How does a small helical protein hold on to a surface that changes character every few residues? The target is a transmembrane protein from Cupriavidus, and the patch in question mixes greasy and aromatic side chains (Phe27, Leu31, Pro49, Leu106, Tyr134) with a positive charge at Arg50, a polar Thr51, and loops around Gly46 to Leu48 and Ala133 whose backbone can take part in hydrogen bonds. A binder has to satisfy each of these in the right place. Everything here is computed, not measured: a structure prediction model supplies the poses, and its score for the interface, rather than any assay, decides how each mutant is judged.

The target's sequence is: MKTSTATNACMTRAASIGVGIAIALSFAYSLHFNPRWYGDNGPGVGKLPRTIVLDYMKQAYDTGRGAEAAKGYFSPKMVDHNPGSIELRDGEPIRHEIRQVIAEGLVVAVYHRVEAARGEPAVDVLDVFKTGAYTGRIAERRRFVQFPPAGEAAKTTHSGDAK

The binder is an 89-residue minibinder made of helices, and it serves as the first template: MTEEEFKKLSKKEQILYLIYIAALTILFTPFLNISFGYFKNYLEMSKESKSPEDKKQLLREYLNIMRELLEDTEERFKEIVEEYERKRQ

Co-folded model of the target and the binder:
């Protein structure tokens, strides 16, 4: 009964719904160009914090694009509690083994083993990241590093110079 | 505010209030866009997950991030309110 007589009404409702969607998308387009009212346009927008951090690490370590990854995935005002402990630059891939990923809310902890250059022992690293809900960017990083046992970490006068 | 209270405002104050209401309404567009992104990403990861425990954890992560998004959205609303109050004086 309603379906047969509603064929033209259904087409009219579909057109009305289409207009409503177009208006909403026009608003979304307009707001997209005003960063004070929406999130960032970075590659992490709309992704779970776990995904953001893993994508960052893939770009920074597996492809060797550390500086590029930071530009795309870090907030401009990112708080790095351990600057310079392991600096990632664009260059050769850096091998690491992700051993554990724990995500809770906006916080992601990654335990991974990072291979040192020149045959030095690998280093165990726990990175704790916090992301922004709208930005899809890493806003905060804290890093804990466990150095290998035995006396290979000779503490002379070098400050943070890893070989 | 009530309609009676609005009508008592000057023309300039009425315009300022309407701009403020428009700003609050427009904030919903990025909220909806980001919410859809989170839901889509959750579905993608859940479909590729191999165990029920992993799917449950992903759901928990999704629900927690939606709560964080709502809290951040509330803070953005507060910023709009503060800007309106500042300009009103």
């Amino acid at each position: 009964m309603k379906t047969s007589t509603a064929t033209n009404a259904c087409m009219t409702r579909a057109a009305s719904i289409g207009v409503g969607i177009a208006i909403a998308l026009s608003f979304a387009y307009s707001l997209h160009f005003n960063p004070r009212w929406y999130g960032d346009n970075g590659p992490g927008v709309g992704k779970l914090p776990r995904t953001i951090v893993l994508d960052y690490m893939k770009q920074a370590y597996d492809t060797g694009r550390g500086a590029e990854a930071a530009k795309g995935y870090f907030s401009p005002k990112m708080v790095d509690h351990n600057p310079g402990s392991i600096e990632l630059r664009d260059g050769e891939p850096i091998r690491h083994e992700i051993r554990q990923v724990i995500a809770e809310g906006l916080v992601v902890a990654v335990y991974h083993r990072v291979e040192a250059a020149r045959g030095e022992p690998a280093v165990d690293v726990l990175d704790v990241f916090k992301t922004g809900a709208y930005t899809g960017r890493i806003a905060e990083r804290r890093r804990f590093v466990q150095f290998p046992p035995a006396g290979e970490a000779a503490k002379t006068t070098h400050s943070g110079d890893a070989k | 505010m009530t309609e009676e209270e609005f009508k008592k405002l000057s023309k300039k104050e009425q315009i300022l209030y309407l701009i403020y209401i428009a700003a609050l309404t427009i904030l919903f567009t990025p909220f909806l866009n980001i919410s859809f992104g989170y839901f889509k990403n959750y579905l993608e990861m859940s479909k590729e997950s191999k165990s029920p425990e992993d799917k449950k954890q992903l759901l928990r992560e999704y629900l927690n991030i939606m709560r964080e998004l709502l809290e951040d959205t509330e803070e953005r609303f507060k910023e709009i309110v503060e800007e309106y109050e500042r300009k009103r004086q």

What happens when Asn41, in the binder's helix 2, becomes proline, p.Asn41Pro? The swap is expected to reduce affinity, so the template stays. Asn41 packs on the target's Lys47 and uses its side chain to hydrogen-bond both Thr51 and the backbone of Leu48. Pro41 cannot be placed with confidence. A likely reason is that proline's side chain has no polar group to replace those bonds.

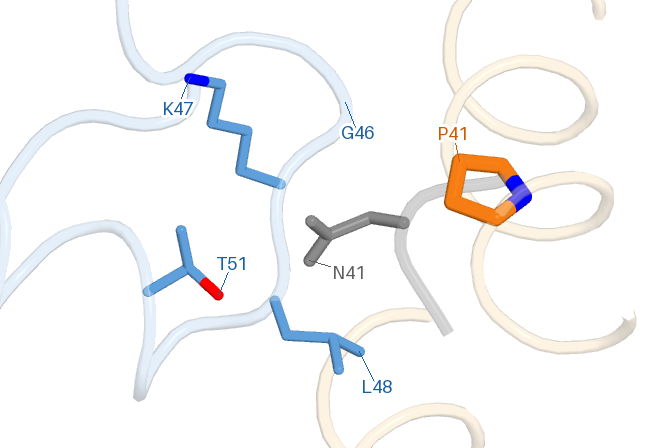
Close-up of p.Asn41Pro laid onto the earlier pose, old side chain gray, new one orange, and target residues Gly46, Lys47, Leu48 and Thr51 blue. Dashes in these pictures mark polar contacts in a single prediction; the text counts only contacts that most of the models share.

One position along helix 2, how does the interface respond to p.Tyr42Gln? Predicted affinity is lower, and the template is unchanged. Tyr42 only grazes the target's Leu48, and Gln42 has no reliable placement. So slight a contact does not really explain the drop.

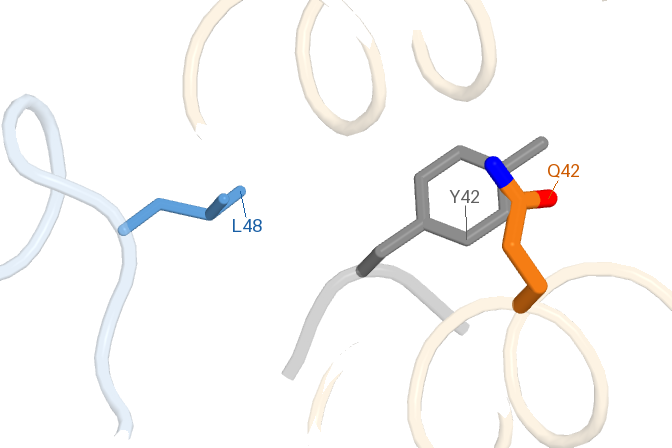
Close-up of p.Tyr42Gln laid onto the earlier pose, with target residue Leu48.

Now to helix 3: can Glu61 be exchanged for a positively charged side chain, p.Glu61Arg? This swap is predicted to be strongly deleterious, and the template is kept. Glu61 forms a salt bridge with the target's Arg50 and packs on Ala103. The position of Arg61 is uncertain, but putting a positive charge where a negative one met Arg50 probably turns attraction into repulsion.

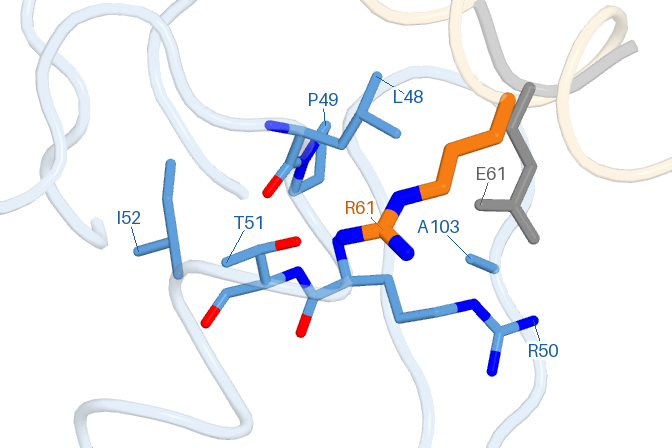
Close-up of p.Glu61Arg laid onto the earlier pose, with target residues including Arg50, Thr51 and Ala103.

What if the same residue keeps nearly its size but gives up its charge, p.Glu61Gln? Affinity is again expected to fall, though less severely than with arginine, and the template stands. Gln61 is not confidently posed either. Being neutral, it cannot form a salt bridge with Arg50, which may be the cost.

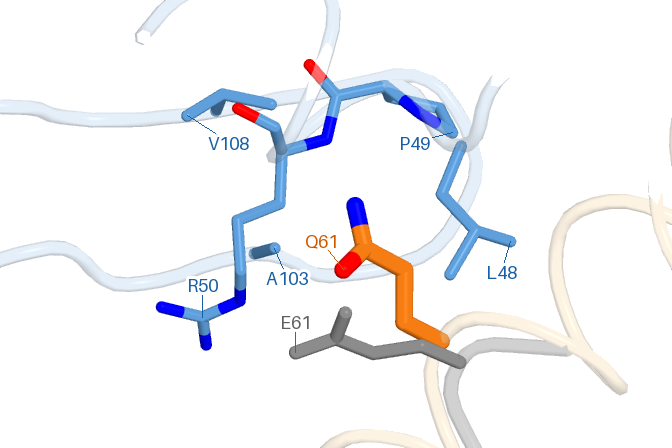
Close-up of p.Glu61Gln laid onto the earlier pose, with target residues including Pro49, Arg50 and Ala103.

Further along helix 3, what does p.Glu68Ile do? It is expected to enhance affinity, and the mutant becomes the new template. Glu68 packs on the target's Leu106; Ile68 packs on both Leu106 and Gly105. The whole pose shifts as well, and the binder's Ile65 now reaches Gly105. A nonpolar side chain plausibly suits Leu106 better than a charged one.

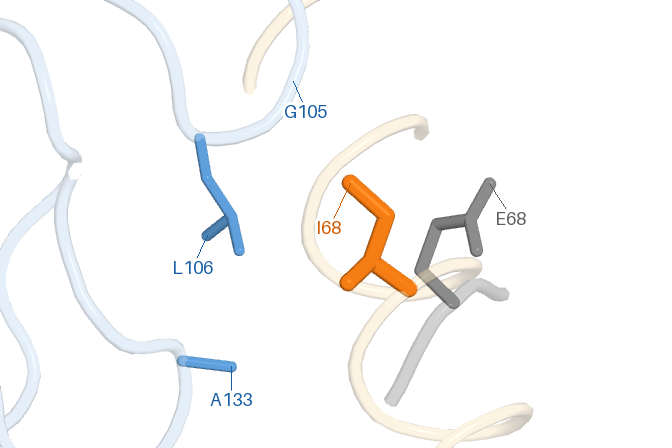
Close-up of p.Glu68Ile, the old binder laid onto the new pose, with target residues Gly105, Leu106 and Ala133.

Two swaps arrive together next, one in helix 1 and one in helix 2: what is the effect of p.Phe6Trp + p.Ile19Ser? The pair is predicted to be beneficial, and this double mutant is the template from here on. Phe6 has no steady contact with the target, whereas Trp6 packs on Thr12 and Ala15. Position 19 has no steady contact before or after. There are losses too: Leu69 no longer packs on Ala133, and Thr73 gives up a hydrogen bond to Tyr134. The new tryptophan contacts may contribute, but the two swaps are never separated, so neither earns the credit.

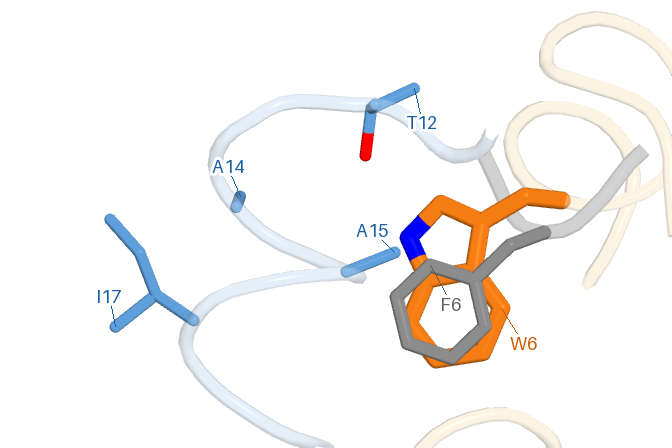
Close-up of p.Phe6Trp, with target residues Thr12, Ala14, Ala15 and Ile17.

Can a charge be reversed in helix 1 and another in helix 3, p.Lys7Glu + p.Glu61Lys? Predicted affinity is lower, and the template is retained. Residue 7 makes only marginal contact either way, with Thr12 as lysine and Met11 as glutamate. At position 61, the salt bridge with Arg50 disappears, and Lys61 instead hydrogen-bonds the backbone of Ala103. Contacts gained by Met45, Leu69 and Thr73 do not make up the difference. Losing the charge pairing with Arg50 is a reasonable suspect, although the pair is tested only as a unit.

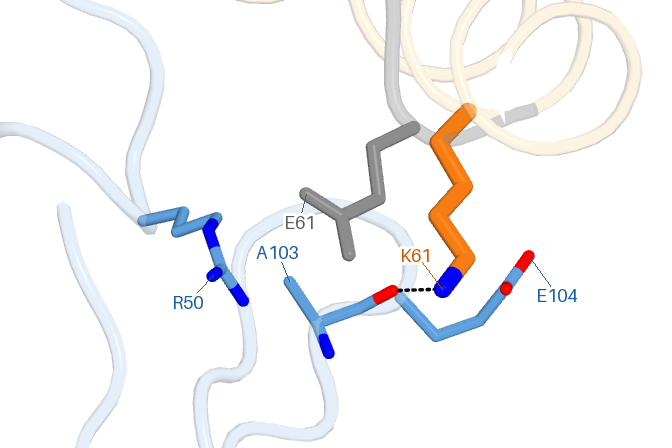
Close-up of p.Glu61Lys, with target residues Arg50, Ala103 and Glu104.

Does it matter if Thr73, in helix 3, loses its hydroxyl, p.Thr73Val? The swap is predicted to be neutral, and the template does not change. In this template Thr73 just brushes the target's Tyr134, and Val73 does the same. With so little contact to alter, a flat result is unsurprising.

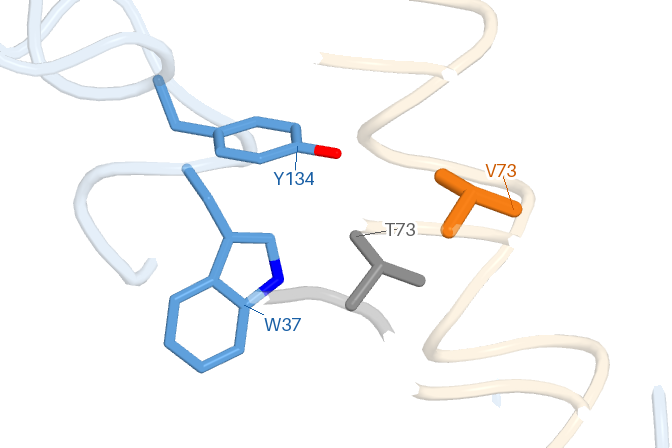
Close-up of p.Thr73Val, with target residues Trp37 and Tyr134.

How does the template take p.Glu3Gly + p.Asn41Leu, one swap in helix 1 and one in helix 2? Predicted affinity is much lower, and the template remains. Glu3 shares a backbone-to-backbone hydrogen bond with the target's Cys10 and packs on Thr12. Asn41 has its bonds to Thr51 and the Leu48 backbone, and packs on Lys47 and Thr51. Neither new residue has a dependable pose. Leucine cannot replace asparagine's hydrogen bonds, but how much of the damage belongs to each swap is unknown.

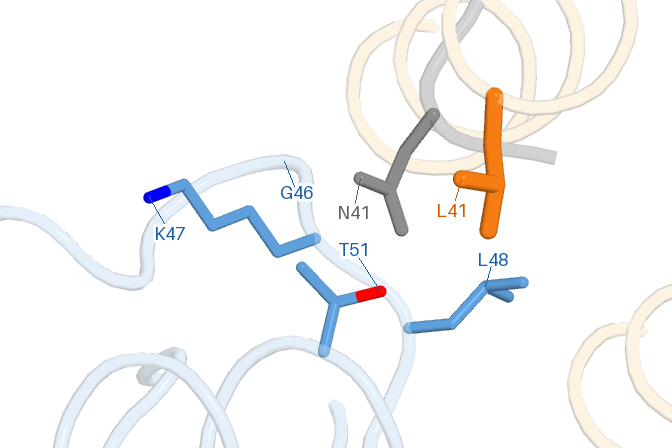
Close-up of p.Asn41Leu, with target residues Gly46, Lys47, Leu48 and Thr51.

Would a branched side chain serve as well as methionine in helix 2, p.Met45Leu? The predicted effect is neutral, and the template carries on. Met45 lightly touches Arg50 and Thr51; Leu45 lightly touches Leu48 and Thr51. Elsewhere, Lys7 gains a hydrogen bond to Asn8, Ile26 packs on Trp37, and Thr73 bonds to Tyr134, yet the overall prediction hardly moves. One nonpolar side chain stands in for another here.

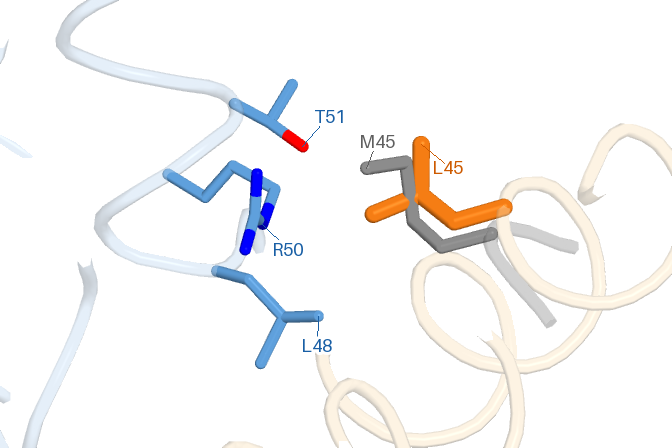
Close-up of p.Met45Leu, with target residues Leu48, Arg50 and Thr51.

What does a small nonpolar side chain do in place of Asn41, p.Asn41Val, with no other change? A large loss of affinity is expected, and the template is not replaced. Val41 has no trustworthy placement. Like leucine, valine lacks any side-chain group able to hydrogen-bond Thr51 or the Leu48 backbone, and here no partner swap clouds the reading.

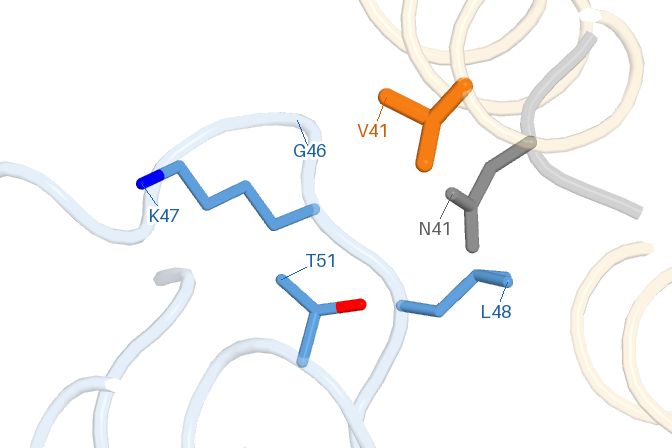
Close-up of p.Asn41Val, with target residues Gly46, Lys47, Leu48 and Thr51.

Is a hydroxyl at that position enough, p.Asn41Thr? The mutant is still predicted to be deleterious, though less so than the valine one, and the template holds. Thr41 makes a side-chain hydrogen bond to the backbone of Gly46, but the bonds to Leu48 and Thr51 and the packing on Lys47 and Thr51 are gone. Leu69 picks up Ala133 without rescuing the result. Being polar appears to help only in part; threonine's shorter side chain may not replace what asparagine's amide provides.

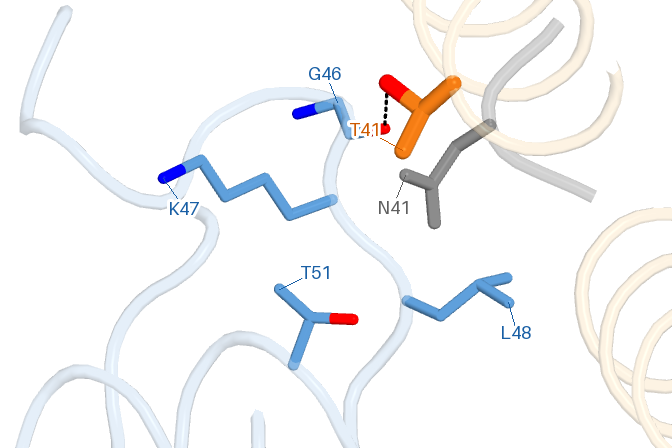
Close-up of p.Asn41Thr, with target residues Gly46, Lys47, Leu48 and Thr51.

Near the start of the helix 2 contacts, what follows from p.Pro30Ile? It is expected to enhance affinity, and the mutant takes over as the template. Pro30 packs on the target's Trp37 and Tyr38, while Ile30 packs on Tyr38 and Tyr134. Around it, Thr25 now packs on Phe27, Tyr62 on Leu48 and Leu69 on Ala133, though Ile65 loses Gly105. Isoleucine's larger nonpolar side chain plausibly suits this aromatic neighborhood.

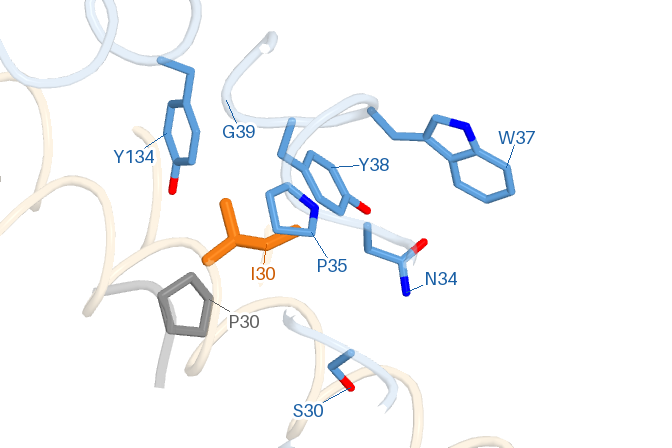
Close-up of p.Pro30Ile, with target residues including Trp37, Tyr38 and Tyr134.

Could a large aromatic ring work at position 61, p.Glu61Tyr? Predicted affinity drops sharply, and the template survives. Tyr61 does find contacts, packing on Leu48, Pro49 and Leu106, but the salt bridge with Arg50 and the packing on Ala103 vanish. The pose shifts: Thr29 and Asn33 gain Ser26 and Ser30, while Thr25 loses Phe27, Tyr62 loses Leu48, and Asn64 loses its hydrogen bond to Glu104. New packing apparently does not pay for the missing negative charge.

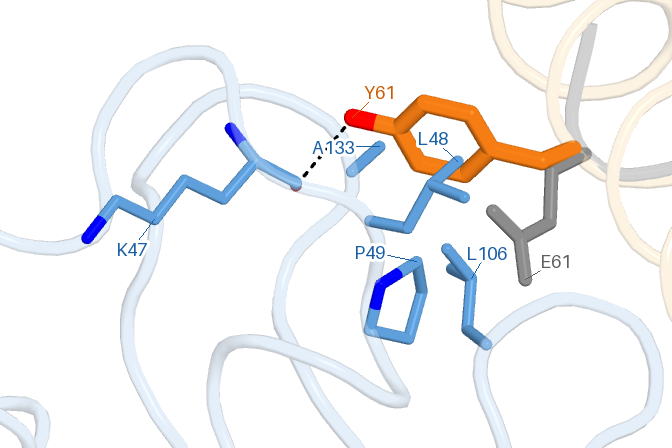
Close-up of p.Glu61Tyr, the old binder laid onto the new pose, with target residues including Leu48, Pro49 and Leu106.

What changes when an aromatic residue in helix 2 gives way to a flexible one, p.Phe31Met? Predicted affinity stays about the same, and so does the template. Both Phe31 and Met31 make only fleeting contact with Tyr134. Thr25 stops packing on Phe27, with no clear consequence.

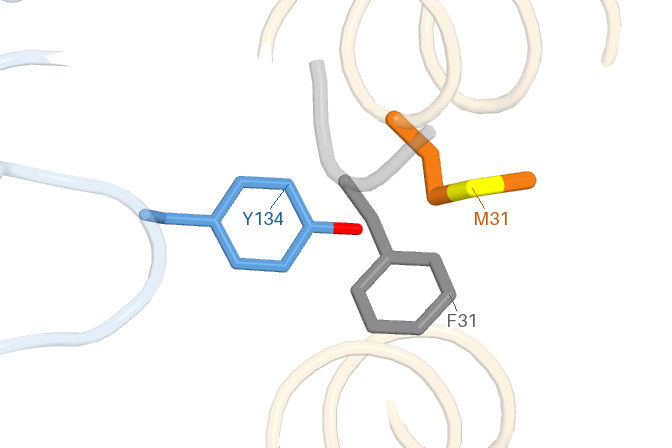
Close-up of p.Phe31Met, with target residue Tyr134.

And p.Ile26Asp + p.Asp72Glu, which puts a charge into helix 2 and lengthens one in helix 3? Together they are predicted to be neutral, leaving the template as it is. Ile26 skims Ser30, and Asp26 skims Ser26 and Tyr38. Residue 72 packs on Tyr134 in both forms and keeps its negative charge. Opposing effects could be hidden in the pair, since neither swap is tried alone.

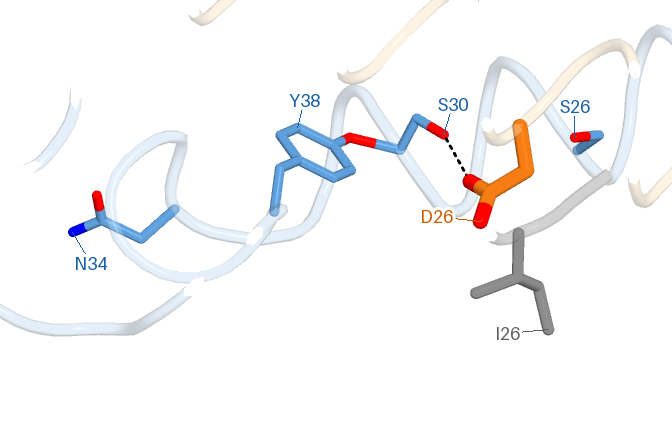
Close-up of p.Ile26Asp, with target residues Ser26, Ser30, Asn34 and Tyr38.

The best design overall is therefore the p.Pro30Ile mutant, which also carries p.Phe6Trp, p.Ile19Ser and p.Glu68Ile, and its predicted affinity is far higher than the starting design's: MTEEEWKKLSKKEQILYLSYIAALTILFTIFLNISFGYFKNYLEMSKESKSPEDKKQLLREYLNIMRILLEDTEERFKEIVEEYERKRQ

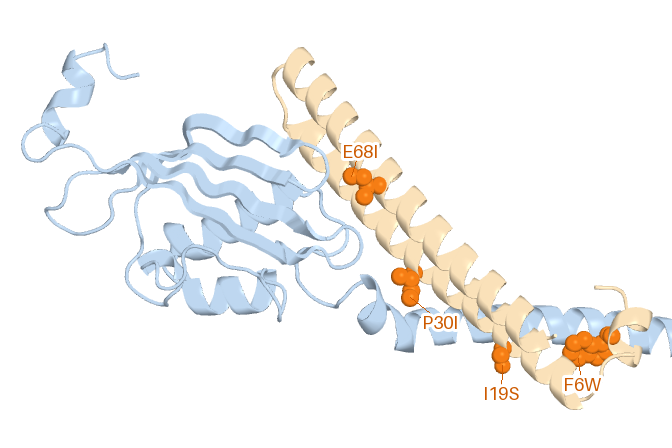
The whole final complex, target pale blue and binder pale orange, with the side chains that differ from the start shown as orange spheres.

What, then, does this target want from a binder? The predictions favor a negative charge opposite Arg50: every replacement of Glu61 scores lower, whether positive, neutral or aromatic, though lysine was tried only alongside another swap. They favor asparagine at position 41, facing Lys47, Leu48 and Thr51. Proline, valine and threonine all do worse there, as does leucine in a pair, so neither plain greasiness nor just any polar group suffices.

Nonpolar side chains look best where the surface is greasy or aromatic: isoleucine at 68 against Gly105 and Leu106, and isoleucine at 30 against Tyr38 and Tyr134. Tyr42 is better left alone than changed to glutamine, for reasons the contacts do not show. Positions 31, 45 and 73 tolerate the similar-sized or nonpolar swaps tried, so they offer little to gain from those. Tryptophan at 6 is promising but unproven, because it came with Ile19Ser and its contacts are not among the confident ones in the final complex. Tyr38, Leu69 and Asn64 also make contacts in the final model, but no swap tests them. Above all, avoid trading away the Arg50 salt bridge or Asn41's hydrogen bonds for extra packing.